The target is an MSMEG_0570 family protein from Cyanobacteriota.

Target sequence: MPEIKFLIEWPDGSRQTCYSPSLVVKKYFTPGEEYDLEDFLNRSETALQTASDRFFEAYGFSCSRAWGQFQDIKTQAAQYKNLDNPKVRFLQFQEAQN

Starting minibinder sequence: SLLRRAIRREIRRTKRELRKLARRAARYNPEARRIAREANRKLRKLNRMARGMSRRQQRNLLRMLKLIRRMAQKGTDIAFIASILRAAV

Computed backbone of the complex, before any changes:
Amino acid sequence: MPEIKFLIEWPDGSRQTCYSPSLVVKKYFTPGEEYDLEDFLNRSETALQTASDRFFEAYGFSCSRAWGQFQDIKTQAAQYKNLDNPKVRFLQFQEAQN
Amino acid sequence: SLLRRAIRREIRRTKRELRKLARRAARYNPEARRIAREANRKLRKLNRMARGMSRRQQRNLLRMLKLIRRMAQKGTDIAFIASILRAAV
Repeated sequence: MPEIKFLIEWPDGSRQTCYSPSLVVKKYFTPGEEYDLEDFLNRSETALQTASDRFFEAYGFSCSRAWGQFQDIKTQAAQYKNLDNPKVRFLQFQEAQN
Repeated sequence: SLLRRAIRREIRRTKRELRKLARRAARYNPEARRIAREANRKLRKLNRMARGMSRRQQRNLLRMLKLIRRMAQKGTDIAFIASILRAAV
């Protein structure tokens, strides 16, 4: 179950490539779908925590990168919290190189 | 400490096995040596990070390192091994 990346679009049109140590994040997002900012944050937290738990179960050592990714998402999201009805669009998953 | 020394020793062993794996994989994967260099950089970073880890974290790290060394010895895809190390750092 290797890592996966995913591309999102913030309310201002900017894009971010995000990381997960597990494919389990596919269960939390549908490509092409928009999410309310709060919903996106909740989904991201749950998805990345679940991915981190699976990494620990497999390798016995913590995945610090998953936590870092969620903190980065949370930090970026703060810029948009005062917008009227902010939405995040999930664009696509980016699996293994090529 | 004994645990810290065991971690350093295991990192040396794992780096050797990754170099061997990359040499074999280079025949069909032109990125194999680059991937091994990345993985070895992550191993060096884990070694530095170990100084600040609790005993439990150090035992966990050593367990993961032994698993990775065995994976390399068995010919596991080097890109997969690198992904584990990227997640740990």

All structures and outcomes here are computed predictions, plausible but not confirmed by measurement.

## Round 1: L67M

Binder residue L67, on helix 3, rests against the target's Y59. Changing it to methionine leaves predicted affinity about the same, so the starting design remains the current lead. M67 meets the same tyrosine, and the binder's A88 gains a backbone hydrogen bond to target S64. Either hydrophobic side chain seems adequate beside this ring.

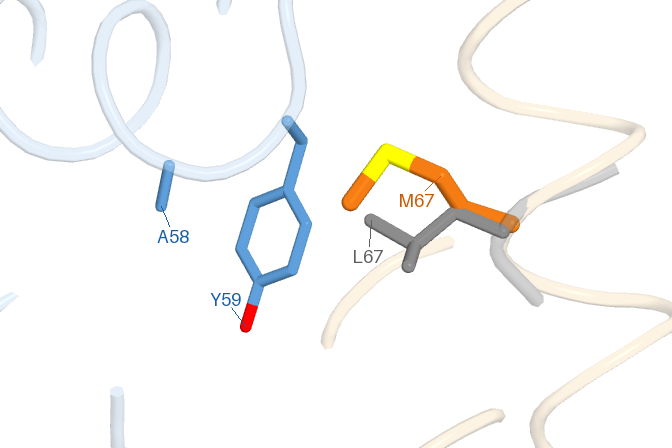
L67M beside target A58 and Y59, with the old side chain gray, the new one orange and target residues blue. These views use one predicted model apiece and draw its polar contacts as dashes; the text goes by what most predictions agree on, which may be fewer bonds.

## Round 2: T14V

T14, on binder helix 1, has no lasting contact with the target. The valine variant ranks about level and is set aside. Valine replaces a hydroxyl with a methyl group, but it too stays out of the interface.

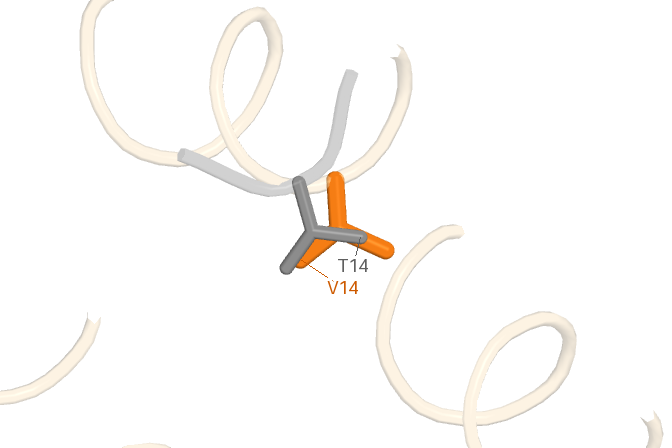
T14V, with no target residue near enough to draw.

## Round 3: Y28R

Y28R exchanges an aromatic ring for a positive charge at another helix 1 position that does not engage the target. No real shift in affinity is expected, and the change is dropped. The arginine finds no steady partner either, which probably explains the result.

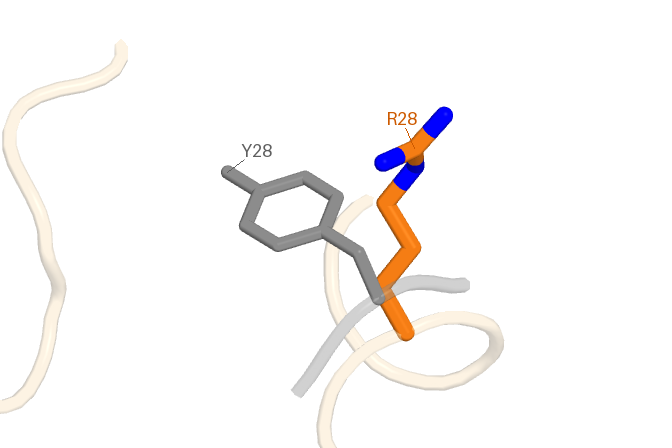
Y28R, with no target residue in drawing range.

## Round 4: L61V/R86P/V89I

In the binder, L61 lies against target F61, R86 forms a salt bridge with target E3 near the like-charged R65, and the V89 backbone hydrogen-bonds to target S64. With all three changed, predicted affinity falls sharply, and the variant is discarded.

It cannot be placed reliably on the target. Proline lacks a backbone amide hydrogen and may distort helix 4, while valine at 61 shortens a contacting side chain, but their effects cannot be separated.

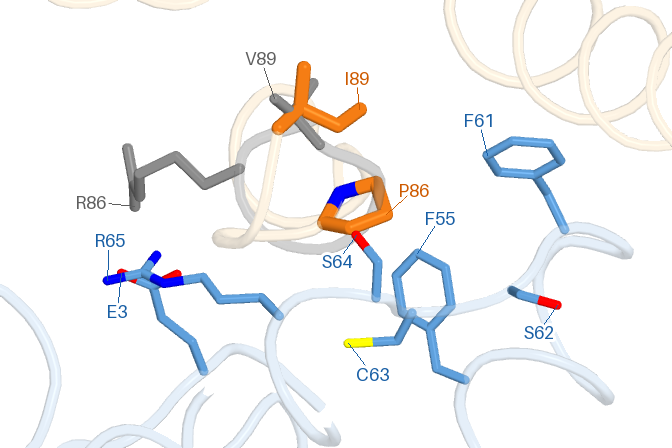
R86P and V89I laid onto the earlier design's pose, with target E3, F55, F61, S64 and R65.

## Round 5: Q57R

Q57, on binder helix 3, only grazes target F61. Arginine here is predicted to boost binding, and the variant becomes the current lead. R57 brushes both F61 and S62 in the target's loop. Extra reach may help, though such light contacts do not fully explain the gain.

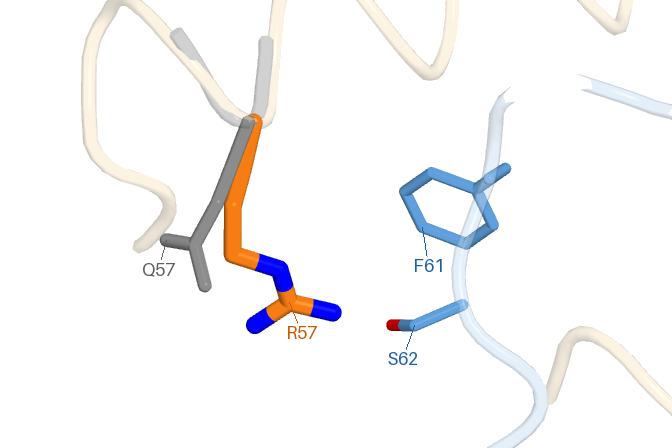
Q57R near target F61 and S62.

## Round 6: R57I/S83N/A87L

Binder R57 skims target F61 and S62, while on helix 4, S83 meets target P2 and E3 and A87 sits against target F55. The triple change is far inferior by the score and is not kept.

No dependable binding arrangement emerges. An alanine that already touches an aromatic ring may leave little room for leucine, although the other two changes could also contribute.

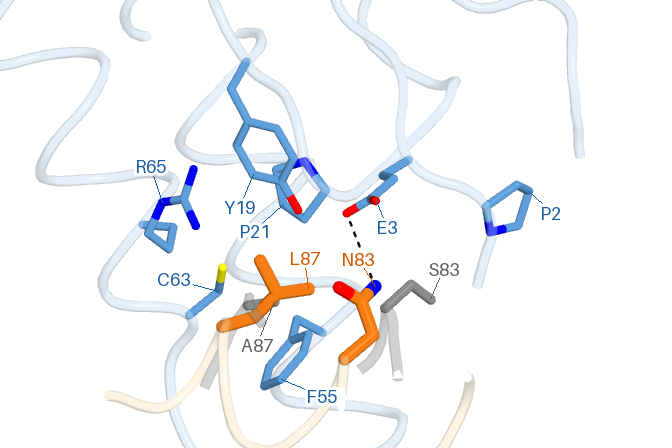
A87L and S83N among target residues including P2, E3 and F55.

## Round 7: K45Q/R57E/M64F

Binder K45 lies outside the interface, R57 lightly contacts target F61 and S62, and M64 lies against target Y59 and F61. Predicted affinity holds roughly steady with the three changes, so the current lead stays.

F64 touches the same two rings, E57 grazes target F61, and Q45 has no steady partner. Binder L46 also gains contact with F61. The changes may each be neutral, or they may offset one another.

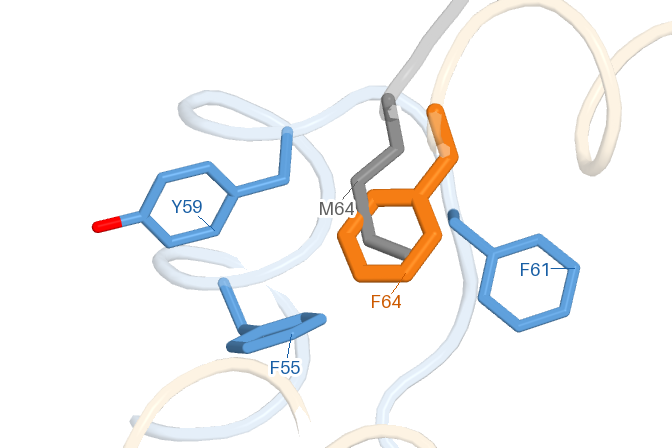
M64F with target F55, Y59 and F61.

## Round 8: I35M/R86N/A88L

Binder I35 has no regular target contact, R86 pairs with target E3, and A88 nestles against target F61. Changing them together is expected to reduce affinity greatly, and none is retained.

The variant's position on the target is uncertain. Leucine may crowd F61, and asparagine cannot form a salt bridge, but neither explanation is tested alone.

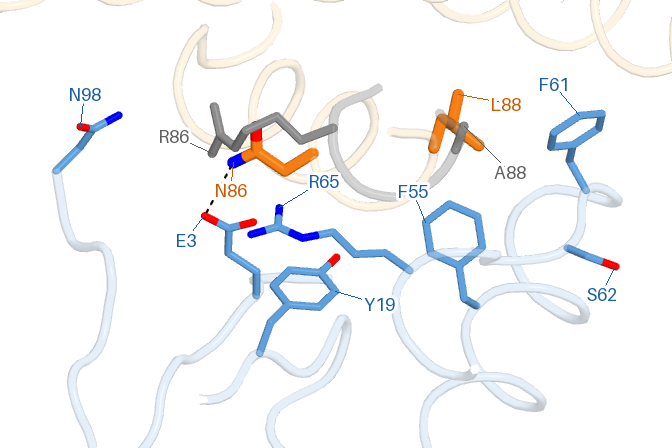
A88L and R86N with target residues including E3, F55, F61 and R65.

## Round 9: K42D/M64F/S83R

K42, on binder helix 2, makes no steady target contact. Binder M64 spans target Y59 and F61, and S83 meets target P2 and E3. The combination ranks higher, and all three changes join Q57R in the current lead.

F64 contacts both rings, R83 only brushes E3, and D42 stays off the interface. Binder R86 loses its salt bridge to E3 but also its closeness to the target's positive R65, and binder V89 loses its hydrogen bond to S64. Aromatic packing by F64 is a plausible benefit, yet the same change brought no net gain in round 7, so the credit remains with the set.

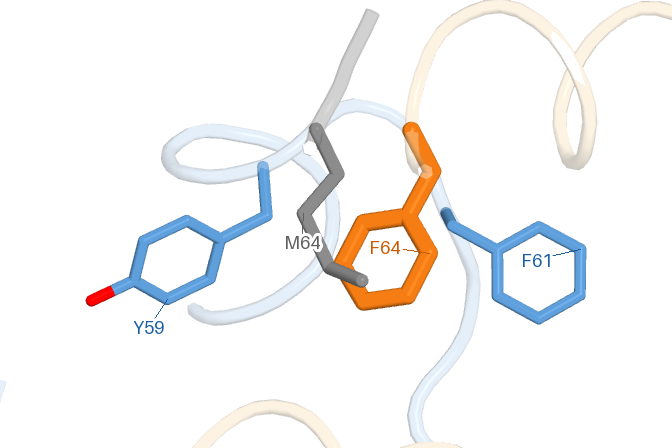
M64F with target Y59 and F61.

## Round 10: F64V

Binder F64, in contact with target Y59 and F61, now becomes valine. Predicted affinity falls steeply, so phenylalanine stays. The variant has no convincing placement on the target. Methionine and phenylalanine both reach the two rings, whereas valine is probably too short, and its branching near the backbone is less suited to a helix.

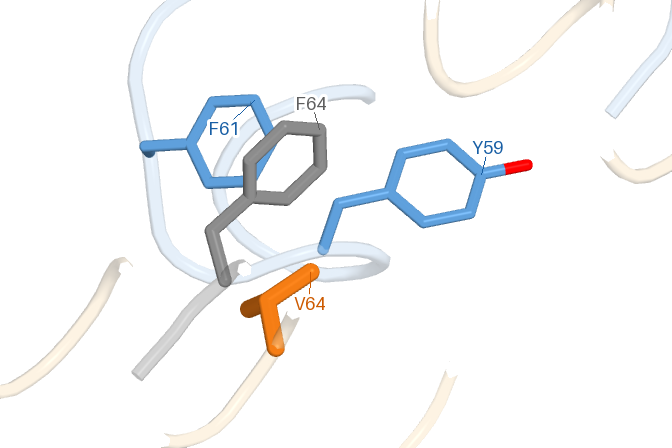
F64V beside target Y59 and F61.

## Round 11: T14V

T14V returns in the newer background, where binder T14 still lacks a target partner. The variant is about equal by the score and is not adopted. Binder R86 picks up contact with target R65, but V14 itself remains uninvolved, consistent with round 2.

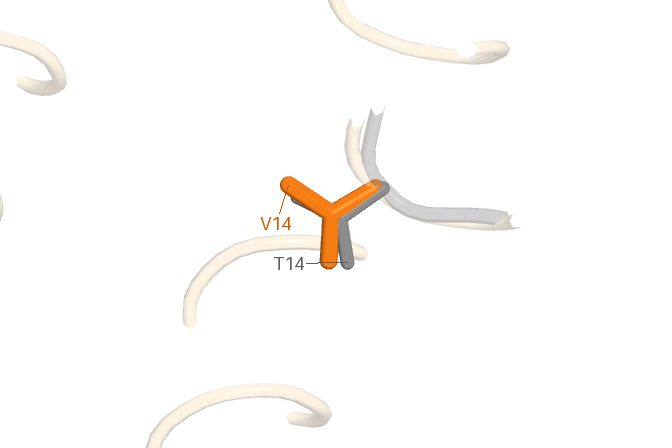
T14V, with no target residue close enough to show.

## Round 12: N60L/R83H/A88N

Binder N60 and A88 both touch target F61, the A88 backbone hydrogen-bonds to target S64, and R83 grazes target E3. These changes are predicted to diminish binding severely, leaving the current lead in place.

The modelled complex is too uncertain to show new contacts. As in round 8, a larger residue replaces A88, which suggests limited space there, though both rounds include other changes.

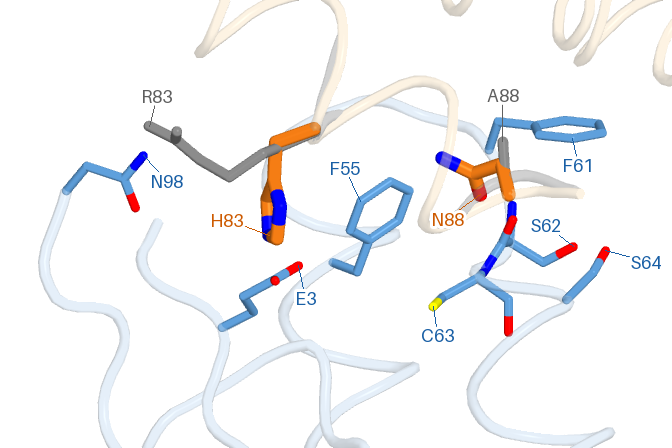
A88N and R83H laid onto the earlier design's pose, with target residues including E3, F61 and S64.

## Round 13: R57T

In the current lead, R57 hydrogen-bonds to target S64. Threonine makes little difference to predicted affinity, and arginine is retained. T57 lies against target F61 instead, while binder R83 settles against target E3. The new packing may compensate for the lost bond, so a long, positive side chain appears dispensable here.

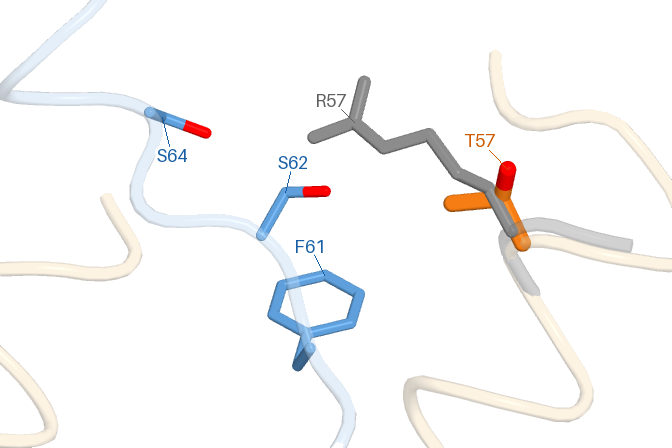
R57T with target F61, S62 and S64.

## Round 14: R19A/L67M/F80E

Binder R19 is outside the interface, L67 rests on target Y59, and F80 has glancing contacts with target M1 and Y59. Predicted affinity rises, and all three changes carry forward.

M67 keeps the Y59 contact, E80 just reaches M1, and A19 has no steady partner. Binder R83 and R86 gain packing against target E3 and R65, respectively. L67M alone was neutral in round 1, hinting that the other changes or the new background matter. Both R19A and F80E lower the binder's large positive charge, which might help, but the cause is not isolated.

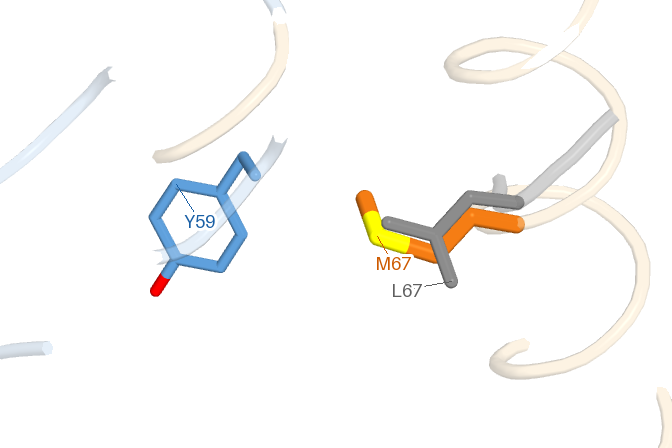
L67M next to target Y59.

## Round 15: M53V/F64W/A87F

M53, in a binder loop, touches target F61, and F64 meets target Y59 and F61. Binder A87 sits against target F55 and makes backbone-to-backbone hydrogen bonds with S64 and R65. The variant ranks far lower and is rejected.

No trustworthy complex is predicted. Phenylalanine at 87 could force the bonded backbones apart, echoing the suspected crowding in round 6. An oversized tryptophan at 64 or a shortened side chain at 53 could also be responsible.

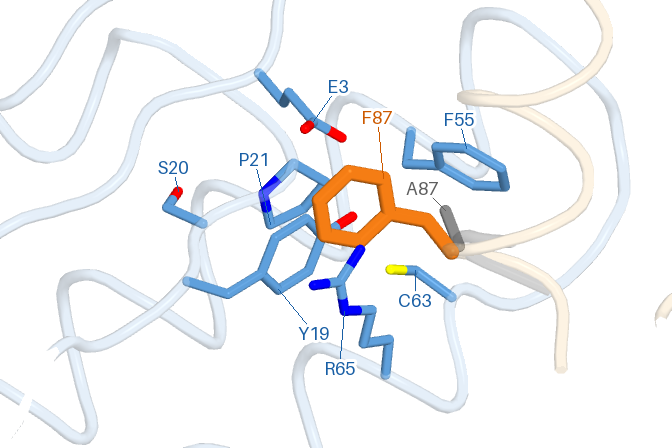
A87F laid onto the earlier design's pose, with target residues including Y19, F55, C63 and R65.

## Round 16: N60L

N60, on binder helix 3, holds a polar amide against target F61. Leucine is expected to enhance affinity, and this variant becomes the current lead.

L60 contacts target F56 as well as F61. Similar in size to asparagine but nonpolar, it probably covers these rings more favorably. This suggests that the loss in round 12 came from R83H, A88N or the combination, and shows how a useful change can be masked by its companions.

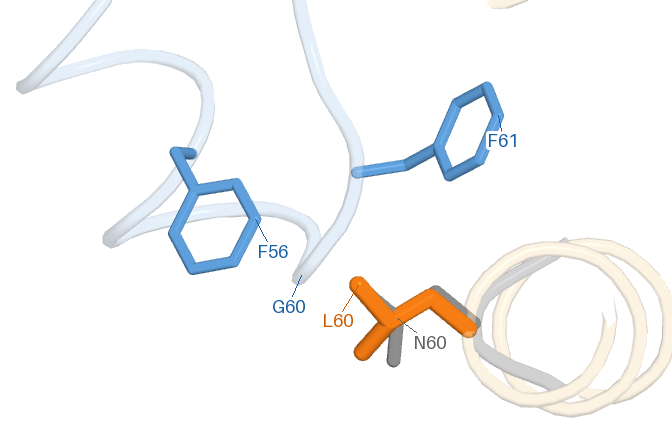
N60L with target F56, G60 and F61.

## The final design

The best design comes from round 16. It carries R19A/K42D/Q57R/N60L/M64F/L67M/F80E/S83R, is far superior to the start by the score, and has a confidently predicted interface.

Final sequence: SLLRRAIRREIRRTKRELAKLARRAARYNPEARRIAREANRDLRKLNRMARGMSRRRQRLLLRFLKMIRRMAQKGTDIAEIARILRAAV

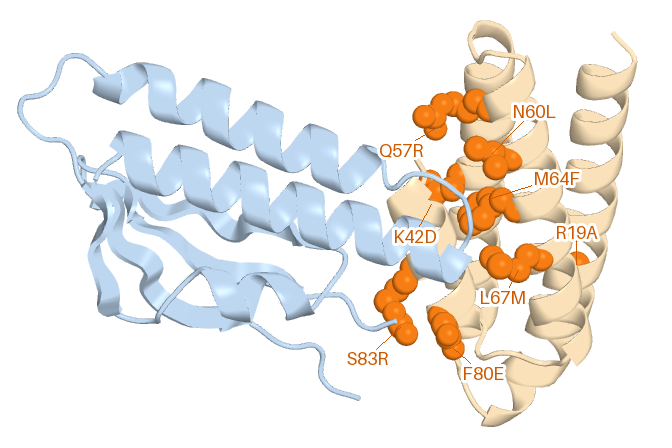
The final complex, with the target pale blue, the binder pale orange and side chains that differ from the start as orange spheres.

## What the target wants

The predictions favor hydrophobic cover for the target's F55, F56, Y59 and F61, supplied mainly by binder helices 3 and 4. Binder M53, L60, L61, F64 and A88 gather around F61, while F64, M67 and I84 meet Y59. The clearest preferences are leucine over asparagine at 60 and a long or aromatic nonpolar side chain at 64. Position 67 accepts leucine or methionine.

Alanine appears to suit binder positions 87 and 88, letting the backbone approach target S64 and R65 for hydrogen bonding. At the edge, arginine outranks glutamine at 57, though threonine later does about as well. Binder R83 and R86 lie against target E3 and R65, and the original salt bridge seems unnecessary.

The predictions argue most directly against valine at 64. Larger residues at 87 or 88, proline at 86 and tryptophan at 64 are also best avoided, although the evidence against them comes only from combined changes.